# Editing an antibody Fv against an arginine-rich site on a DUF448 protein

A surface rich in arginine and histidine poses a mixed chemical problem. Arginine carries a positive charge at the end of a hydrocarbon stem, while histidine offers a flat ring that also forms hydrogen bonds. A binder has to accommodate charge and shape together. Here that surface belonged to a DUF448 domain-containing protein from Cellulomonadaceae, and the binder was an antibody Fv.

Target sequence: MSTHVPIRSCVGCRTKDRRSALVRLVIDHRSDDHPVVTVDRSACAPGRGVWVHEHPRCLDRALTTRAFPRGLRTTRAVDLSQVTEWLHTIRR

Starting design: VH: EVQLVESGGGLMRPGGSLKLSCAASGFTFSSYGMSWVRQTPEKRLEWVAYINADGDDKYYADTEKGRFTISRDNAKNTLYLQLSSLKIEDTAMYYCVRNVGSFAGLAYWGQGTSVTVSS VL: DIKMTQSPSSMYASLGERVTFTCKASQDINSWLSWFQQRPGKSPKTLIYRASTLLDGVPSRFSGSGSGQDYSLTISSLEYEDMGVYFCLQSWSDVGTFGGGTKLELK

Co-folded model of the target and the binder:
């Protein structure tokens, strides 16, 4: 009997990996003025999510290619400041 | 079963050009990033180049200084490395490698193809 | 560039011994480290990625640990088939760099 390991694609590098090797991001709708993209480390937040490696190149690539709004299927402007802050933190 | 078979190596003189190929089977080629890694005669390993699954994101080691081009043909399940302006220092066994999920993980290695550059 | 240092360059061990390889990075690489085994005359084989995750088919006697700049690979009980050279690789930078390797020889 084999064990099936969940696989997801990283929106930064567009390569498949085990879900456990990726971090989920979702839109936090608690802001009435604009949606905020938030890091969902527990992978329990409701709604559509996207996945990315916790790695500077993957985060930077996802930001520069606008992969988060595209993968989250939103046409509204979204606040990416938590993601950019995350990137700066892991680069330190 | 993942299989990677390199070809196209040979004996070259400095300044020459050579195109290496890697035939992939046993997995969905277009879903994975791929790399070329070489092993010098001194047995040192060097990561030469990386290409993502779609082929639109490429990274190269500084040591090749723009002399090499990585590419892929997802319809033919084939990875390529174009070597140009060859130097004696490029003498190595060249391995095709499938990345583990991301560009950063090397998982499955081919058998290698030998490139020798001598005058 | 991030330099990876593996020492010693070779070591000897007897069958059944616990063997530990070390790898030190010149900066914090946040566990983006892999371990490889190369048996004589063979291609390298990946054992571990992300510091501690074994690839499918790798025997459970292999384990990886460490964080920051300091990483280790351990073989809990050495078997004859474990002879070869062990390399580490950092993949924190755009193109990763390998350590120089540690050769494991049978006493």
């Amino acid at each position: 009997m084999s064990t099936h390991v969940p696989i997801r694609s990283c929106v930064g590098c567009r390569t498949k990996d085990r879900r456990s090797a990726l971090v989920r991001l979702v839109i936090d709708h608690r802001s009435d003025d604009h949606p905020v993209v938030t890091v969902d480390r527990s992978a329990c937040a409701p709604g559509r999510g996207v996945w990315v490696h916790e790695h500077p190149r993957c985060l930077d690539r996802a930001l520069t290619t606008r992969a988060f709004p595209r993968g989250l299927r939103t046409t509204r402007a979204v606040d990416l400041s938590q993601v950019t802050e995350w990137l700066h933190t892991i680069r330190r | 079963e993942v299989q990677l078979v390199e070809s196209g190596g040979g004996l070259m003189r400095p300044g020459g050009s050579l195109k290496l190929s890697c035939a992939a089977s046993g997995f969905t080629f277009s879903s994975y990033g791929m790399s070329w890694v070489r092993q010098t005669p001194e047995k040192r390993l060097e990561w030469v180049a990386y290409i993502n699954a779609d082929g639109d994101d490429k990274y190269y080691a500084d040591t090749e200084k723009g002399r090499f081009t990585i590419s892929r043909d997802n319809a033919k399940n084939t990875l390529y490395l174009q070597l140009s302006s060859l130097k004696i220092e490029d003498t190595a066994m060249y391995y095709c490698v499938r990345n583990v999920g991301s560009f950063a993980g090397l998982a499955y290695w081919g058998q290698g193809t030998s490139v020798t550059v001598s005058s | 560039d991030i330099k990876m240092t593996q020492s010693p360059s070779s070591m000897y061990a007897s069958l059944g011994e616990r063997v530990t390889f070390t790898c030190k990075a010149s900066q914090d690489i946040n566990s983006w480290l892999s371990w490889f085994q190369q048996r004589p005359g063979k291609s390298p084989k990946t054992l571990i990625y992300r510091a501690s995750t074994l690839l499918d088919g790798v025997p459970s006697r292999f384990s990886g640990s460490g964080s920051g700049q300091d990483y280790s690979l351990t073989i809990s009980s050495l078997e004859y088939e474990d002879m070869g050279v062990y390399f580490c690789l950092q993949s924190w930078s755009d193109v990763g760099t390998f350590g120089g390797g540690t050769k494991l020889e049978l006493k």

All structures and binding outcomes here were predicted by a computer model, and none was measured. Numbering is sequential along each chain, with binder residues marked VH or VL.

At the start, aspartates in CDR-H2 formed salt bridges with target R14 and R61. VH F103, VL W32 and VL W92 gathered around target H55, in a loop just before a helix. Each variant was compared with the working design, the best one up to that point.

## 1. VH position 59

Y to W at position 59, in CDR-H2, left predicted binding about the same. The larger ring lay against target R57, as tyrosine had. New contacts elsewhere, including a salt bridge from VH D57 to target R57, brought no net benefit, and tyrosine stayed.

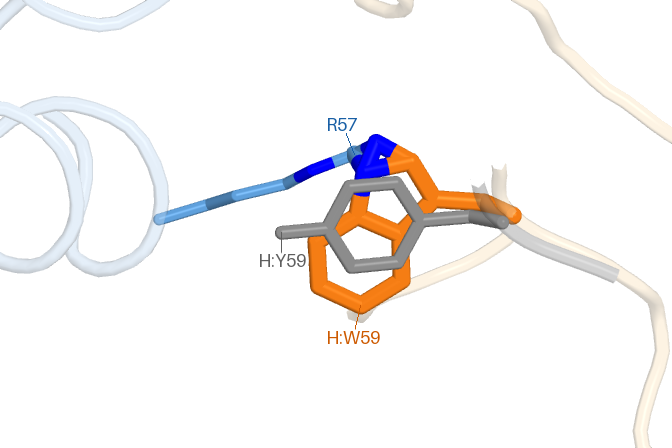
Y to W at VH position 59 beside target R57, with the old side chain in gray, the new one in orange and the target residue in blue. Only one of the repeated predictions is pictured each time, with dashes for its possible hydrogen bonds; the text follows the consensus of the predictions, so the two can differ.

## 2. VH position 33

For G to V at position 33, in CDR-H1, the predicted effect was neutral. Either residue only grazed target T15. Changes elsewhere may have offset each other: VH Y50 gained a hydrogen bond to target R57, for example, while VL D56 lost its salt bridge to target R18. The edit was dropped.

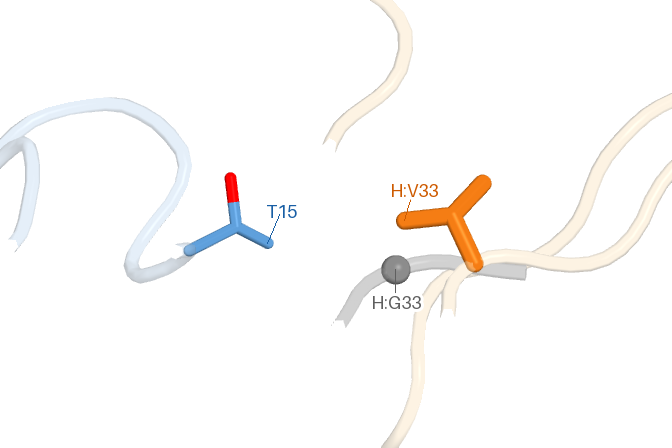
G to V at VH position 33, near target T15.

## 3. VH positions 59 and 102, VL position 94

This variant combined Y to W at VH position 59, S to Q at VH position 102 and D to E at VL position 94. It was predicted to bind more weakly and was set aside. VH Y59 and VL D94 had contacted target R57, and VH S102 had rested against target H53. The variant could not be placed reliably on the target, so its contacts offered no explanation.

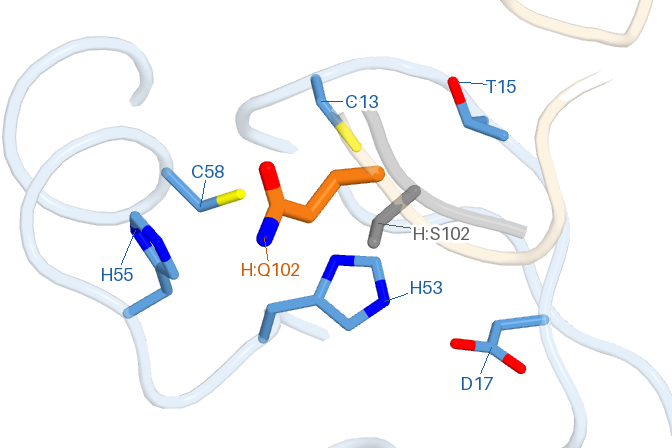
S to Q at VH position 102, with target C13, T15, D17, H53, H55 and C58.

## 4. VH position 52

N to K at position 52, in CDR-H2, was predicted to destabilize the complex and was not kept. Asparagine had lightly touched target C13. A long, positive lysine may be unwelcome near target R14, but without a dependable modelled pose this remained a guess.

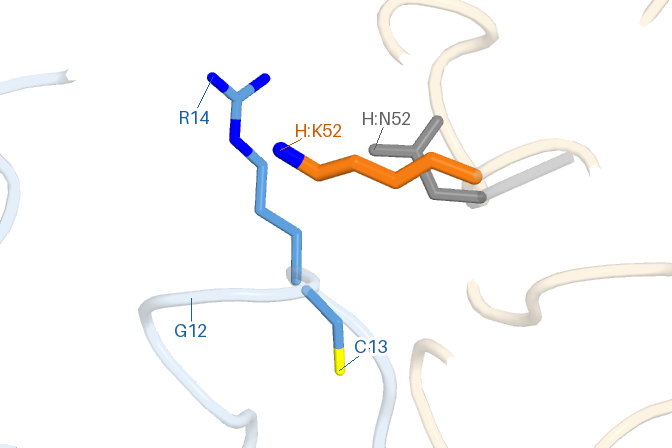
N to K at VH position 52, overlaid on the earlier design's pose beside target G12, C13 and R14.

## 5. VH position 103

With F to L at position 103, in CDR-H3, predicted binding hardly moved. Phenylalanine had spanned target H55, R57 and C58, whereas leucine retained only R57. A smaller hydrophobic group apparently sufficed, though the working design kept phenylalanine.

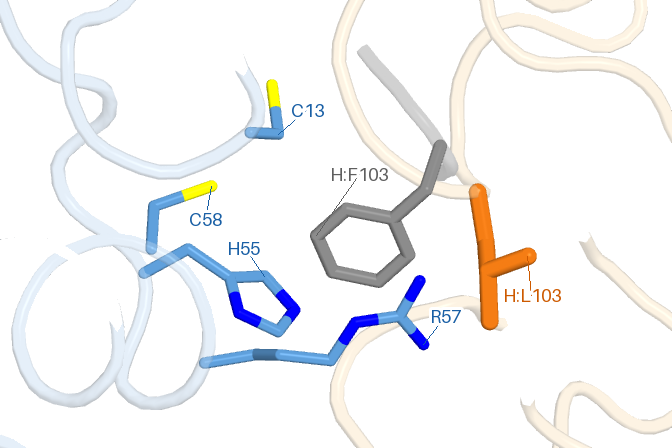
F to L at VH position 103, among target C13, H55, R57 and C58.

## 6. VH position 101

The variant with G to R at position 101, in CDR-H3, was predicted to bind more tightly and became the working design. Glycine had skimmed target C13, T15, K16, D17 and H53, and arginine only brushed T15 and K16. VH F103 gained packing against target C13, while VH S102 lost its packing on target H53 and VL D56 its salt bridge to target R18. These shifts did not clearly explain the gain.

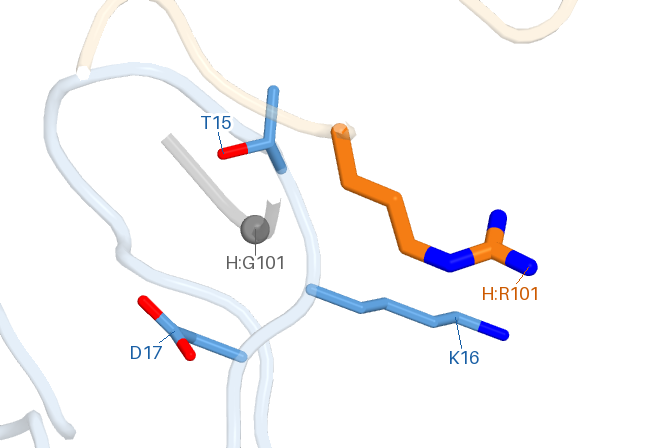
G to R at VH position 101, near target T15, K16 and D17.

## 7. VL position 32

W to Y at position 32, in CDR-L1, made no appreciable difference to predicted binding and was not adopted. Tryptophan had covered target H53 and H55, while tyrosine covered H55 alone. This suggested that packing on target H53 was dispensable.

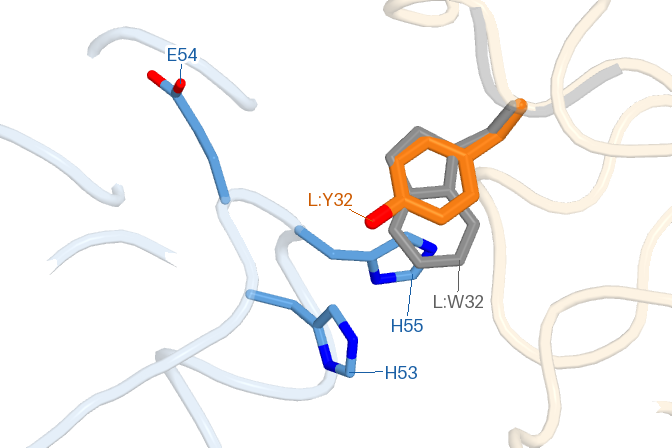
W to Y at VL position 32, with target H53, E54 and H55.

## 8. VH positions 59 and 101, VL position 32

Y to I at VH position 59 came with R to G at VH position 101 and W to Y at VL position 32. The predicted effect was positive, and all three edits were carried forward.

VH I59 kept the packing on target R57, the restored VH G101 grazed target T15, and VL Y32 held target H55 but not H53. New salt bridges joined VH D56 to target R61 and VH D57 to target R57. VH S102 settled against target C13, while VL D94 lost a backbone hydrogen bond to target R57. Better charge pairing may have driven the gain, but no single edit could be credited.

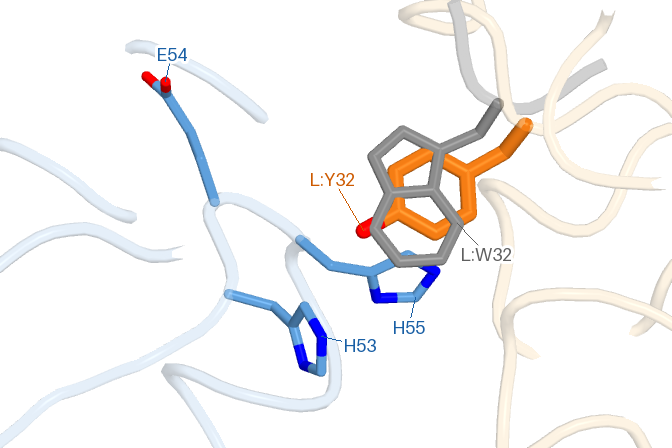
W to Y at VL position 32 in the combined variant, beside target H53, E54 and H55.

## 9. VH position 53

A to L at position 53, in CDR-H2, was predicted to stabilize the complex and entered the working design. Alanine had made no lasting contact, whereas leucine reached target R14, on a strand. It plausibly covered the arginine's hydrocarbon stem while neighbouring VH aspartates paired with the charge. VL D94 also gained packing against target R57.

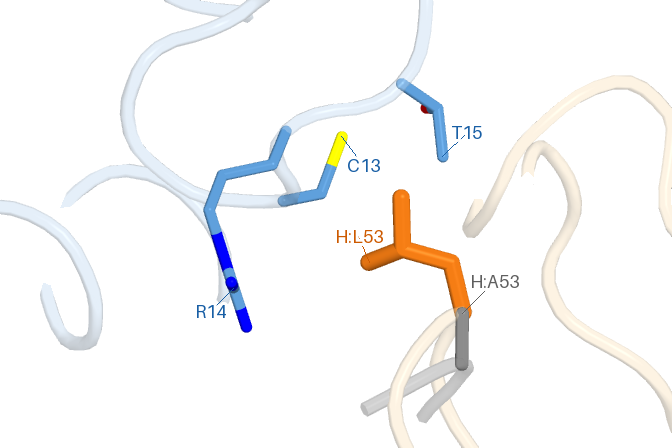
A to L at VH position 53, with target C13, R14 and T15.

## 10. VH position 102, VL positions 30 and 32

The edits were S to I at VH position 102, N to S at VL position 30 and Y to W at VL position 32. The variant was predicted to bind far more weakly and was discarded.

VH I102 packed against target C13, R57 and C58 but could not make serine's hydrogen bond to target T15. VL S30 lost asparagine's hydrogen bond to the target E54 backbone, although VL W32 supplied its own and regained target H53. VH F103 came away from target R57. The added bulk may have displaced useful contacts, though the edits were not separated.

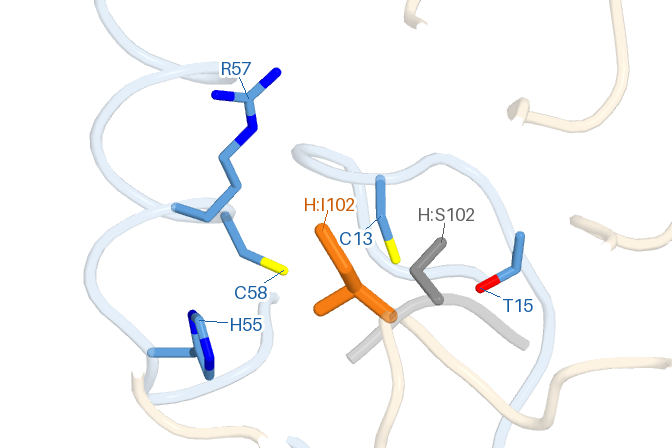
S to I at VH position 102, among target C13, T15, H55, R57 and C58.

## 11. VH position 53, VL positions 29 and 94

Together, L to F at VH position 53, I to V at VL position 29 and D to E at VL position 94 had a negative predicted effect, and none was kept. VH F53 retained target R14 and added T15. VL E94 preserved the packing and salt bridge with target R57, and VL position 29 had no stable target contact either way. The contacts did not account for the decline.

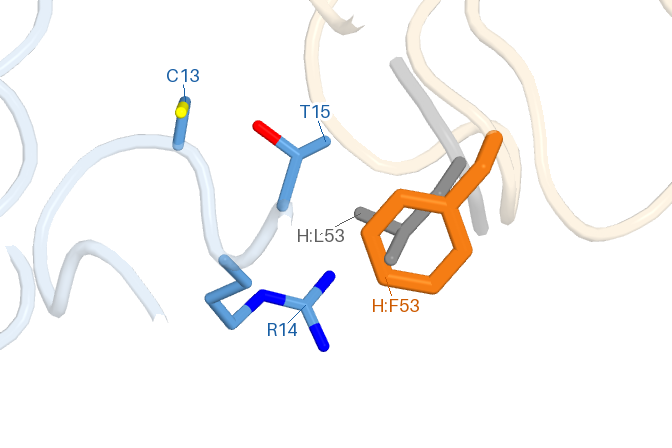
L to F at VH position 53, beside target C13, R14 and T15.

## 12. VH positions 57, 59 and 101

D to L at position 57, I to V at position 59 and G to T at position 101 were jointly predicted to destabilize the complex severely. VH L57 still lay against target R61 but lacked aspartate's salt bridges to target R57 and R61. The shorter VH V59 no longer held target R57. VH T101 reached target D17, while VH S102 lost its hydrogen bond to target T15. Lost charge pairing was one likely contributor, and the working design stood.

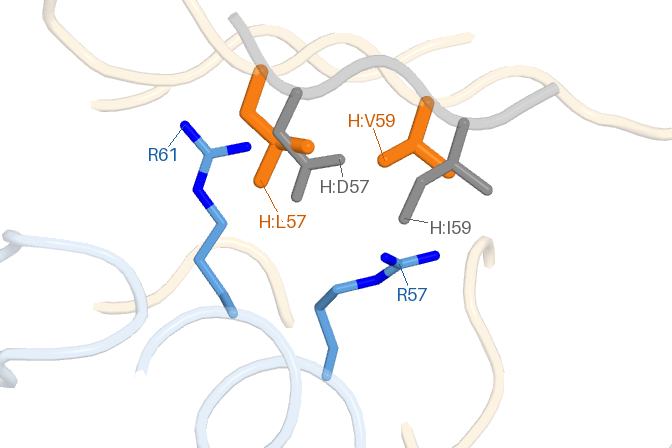
D to L at VH position 57 and I to V at VH position 59, with target R57 and R61.

## 13. VH position 99

With N to H at position 99, in CDR-H3, the Fv was predicted to bind more weakly, so asparagine remained. Neither residue touched the target consistently, yet the hydrogen bond from VH S102 to target T15 disappeared. The bulkier ring may have shifted the loop.

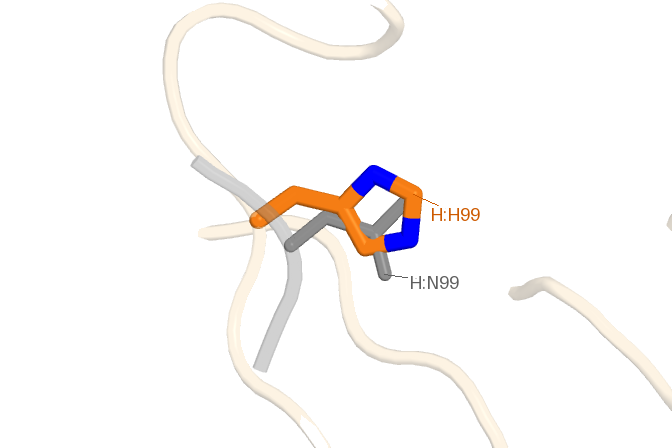
N to H at VH position 99, with no target residue close enough to be drawn.

## 14. VH position 53

The predicted effect of L to V at position 53 was strongly negative, and leucine was retained. Valine merely skimmed target C13, R14 and T15, probably being too short to cover R14 as leucine had. VH D54 gained packing on that arginine, but VH S102 again lost its hydrogen bond to target T15.

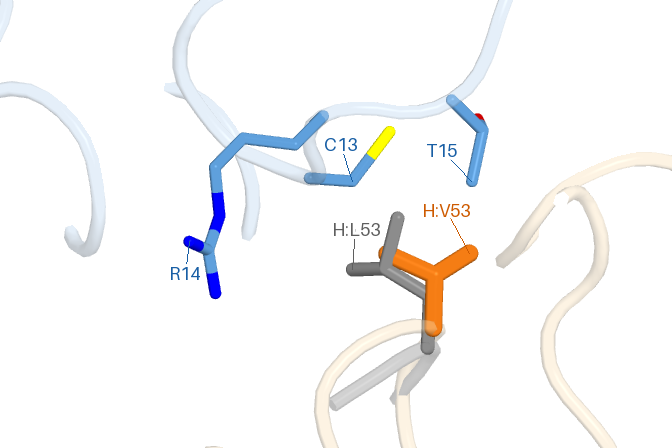
L to V at VH position 53, near target C13, R14 and T15.

## 15. VH positions 57, 59 and 102

This variant carried D to G at position 57, I to A at position 59 and S to G at position 102. It was predicted to bind much more weakly and was dropped. Salt bridges and packing from VH positions 57 and 59 gave way to glancing contact with target R57 and R61, and VL D94 stopped packing on target R57. VH G102 bonded to target T15 through backbone but lost target C13. New VL contacts with target E54 and R18 apparently could not make up for the missing side chains.

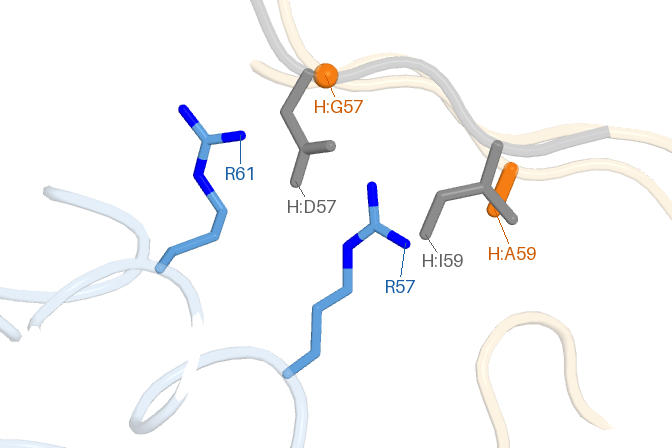
D to G at VH position 57 and I to A at VH position 59, with target R57 and R61.

## 16. VL position 94

D to N at position 94, in CDR-L3, left the predicted stability of the complex essentially unchanged. Asparagine gave up aspartate's packing and salt bridge with target R57, perhaps at little cost because VH D57 already paired with that arginine. Aspartate stayed.

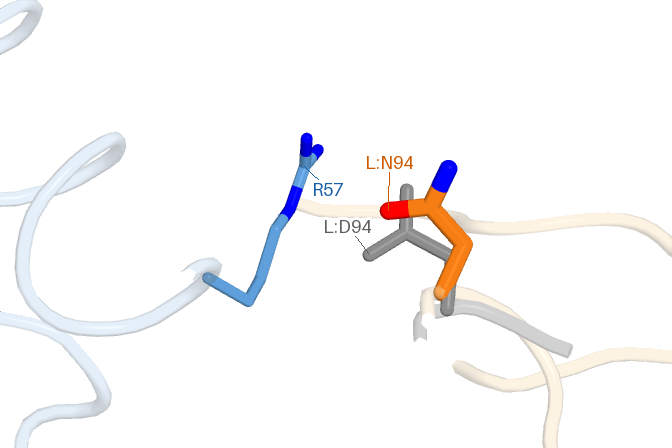
D to N at VL position 94, beside target R57.

## The final design and what the target wants

The best design overall was variant 9, predicted to bind far more tightly than the start and modelled with a confident interface. It carried A to L at VH position 53, Y to I at VH position 59 and W to Y at VL position 32.

Final design: VH: EVQLVESGGGLMRPGGSLKLSCAASGFTFSSYGMSWVRQTPEKRLEWVAYINLDGDDKIYADTEKGRFTISRDNAKNTLYLQLSSLKIEDTAMYYCVRNVGSFAGLAYWGQGTSVTVSS VL: DIKMTQSPSSMYASLGERVTFTCKASQDINSYLSWFQQRPGKSPKTLIYRASTLLDGVPSRFSGSGSGQDYSLTISSLEYEDMGVYFCLQSWSDVGTFGGGTKLELK

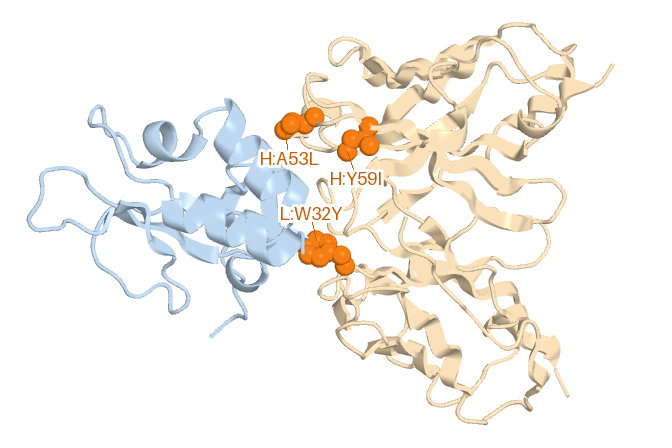
The whole final complex, with the target in pale blue, the binder in pale orange and side chains that differ from the start as orange spheres.

The predictions favored meeting the target's arginines with acidic and hydrophobic side chains together. VH D54, D56 and D57 supplied the charge for target R14, R57 and R61, while VH L53 and I59 packed against target R14 and R57, respectively. The evidence was clearest at VH position 53, where leucine outperformed alanine and valine in single edits.

They also favored a small polar residue at VH position 102, where serine bonded to target T15. VH F103, VL Y32 and VL W92 surrounded target H55, supported by backbone hydrogen bonds from VL S91 and W92. There was some latitude for leucine at VH position 103, either tested ring at VL position 32, and asparagine at VL position 94.

The predictions argued against lysine at VH position 52, valine at VH position 53 and histidine at VH position 99. They also disfavored combinations that replaced VH S102, or that removed the charge at VH position 57 while shortening VH position 59.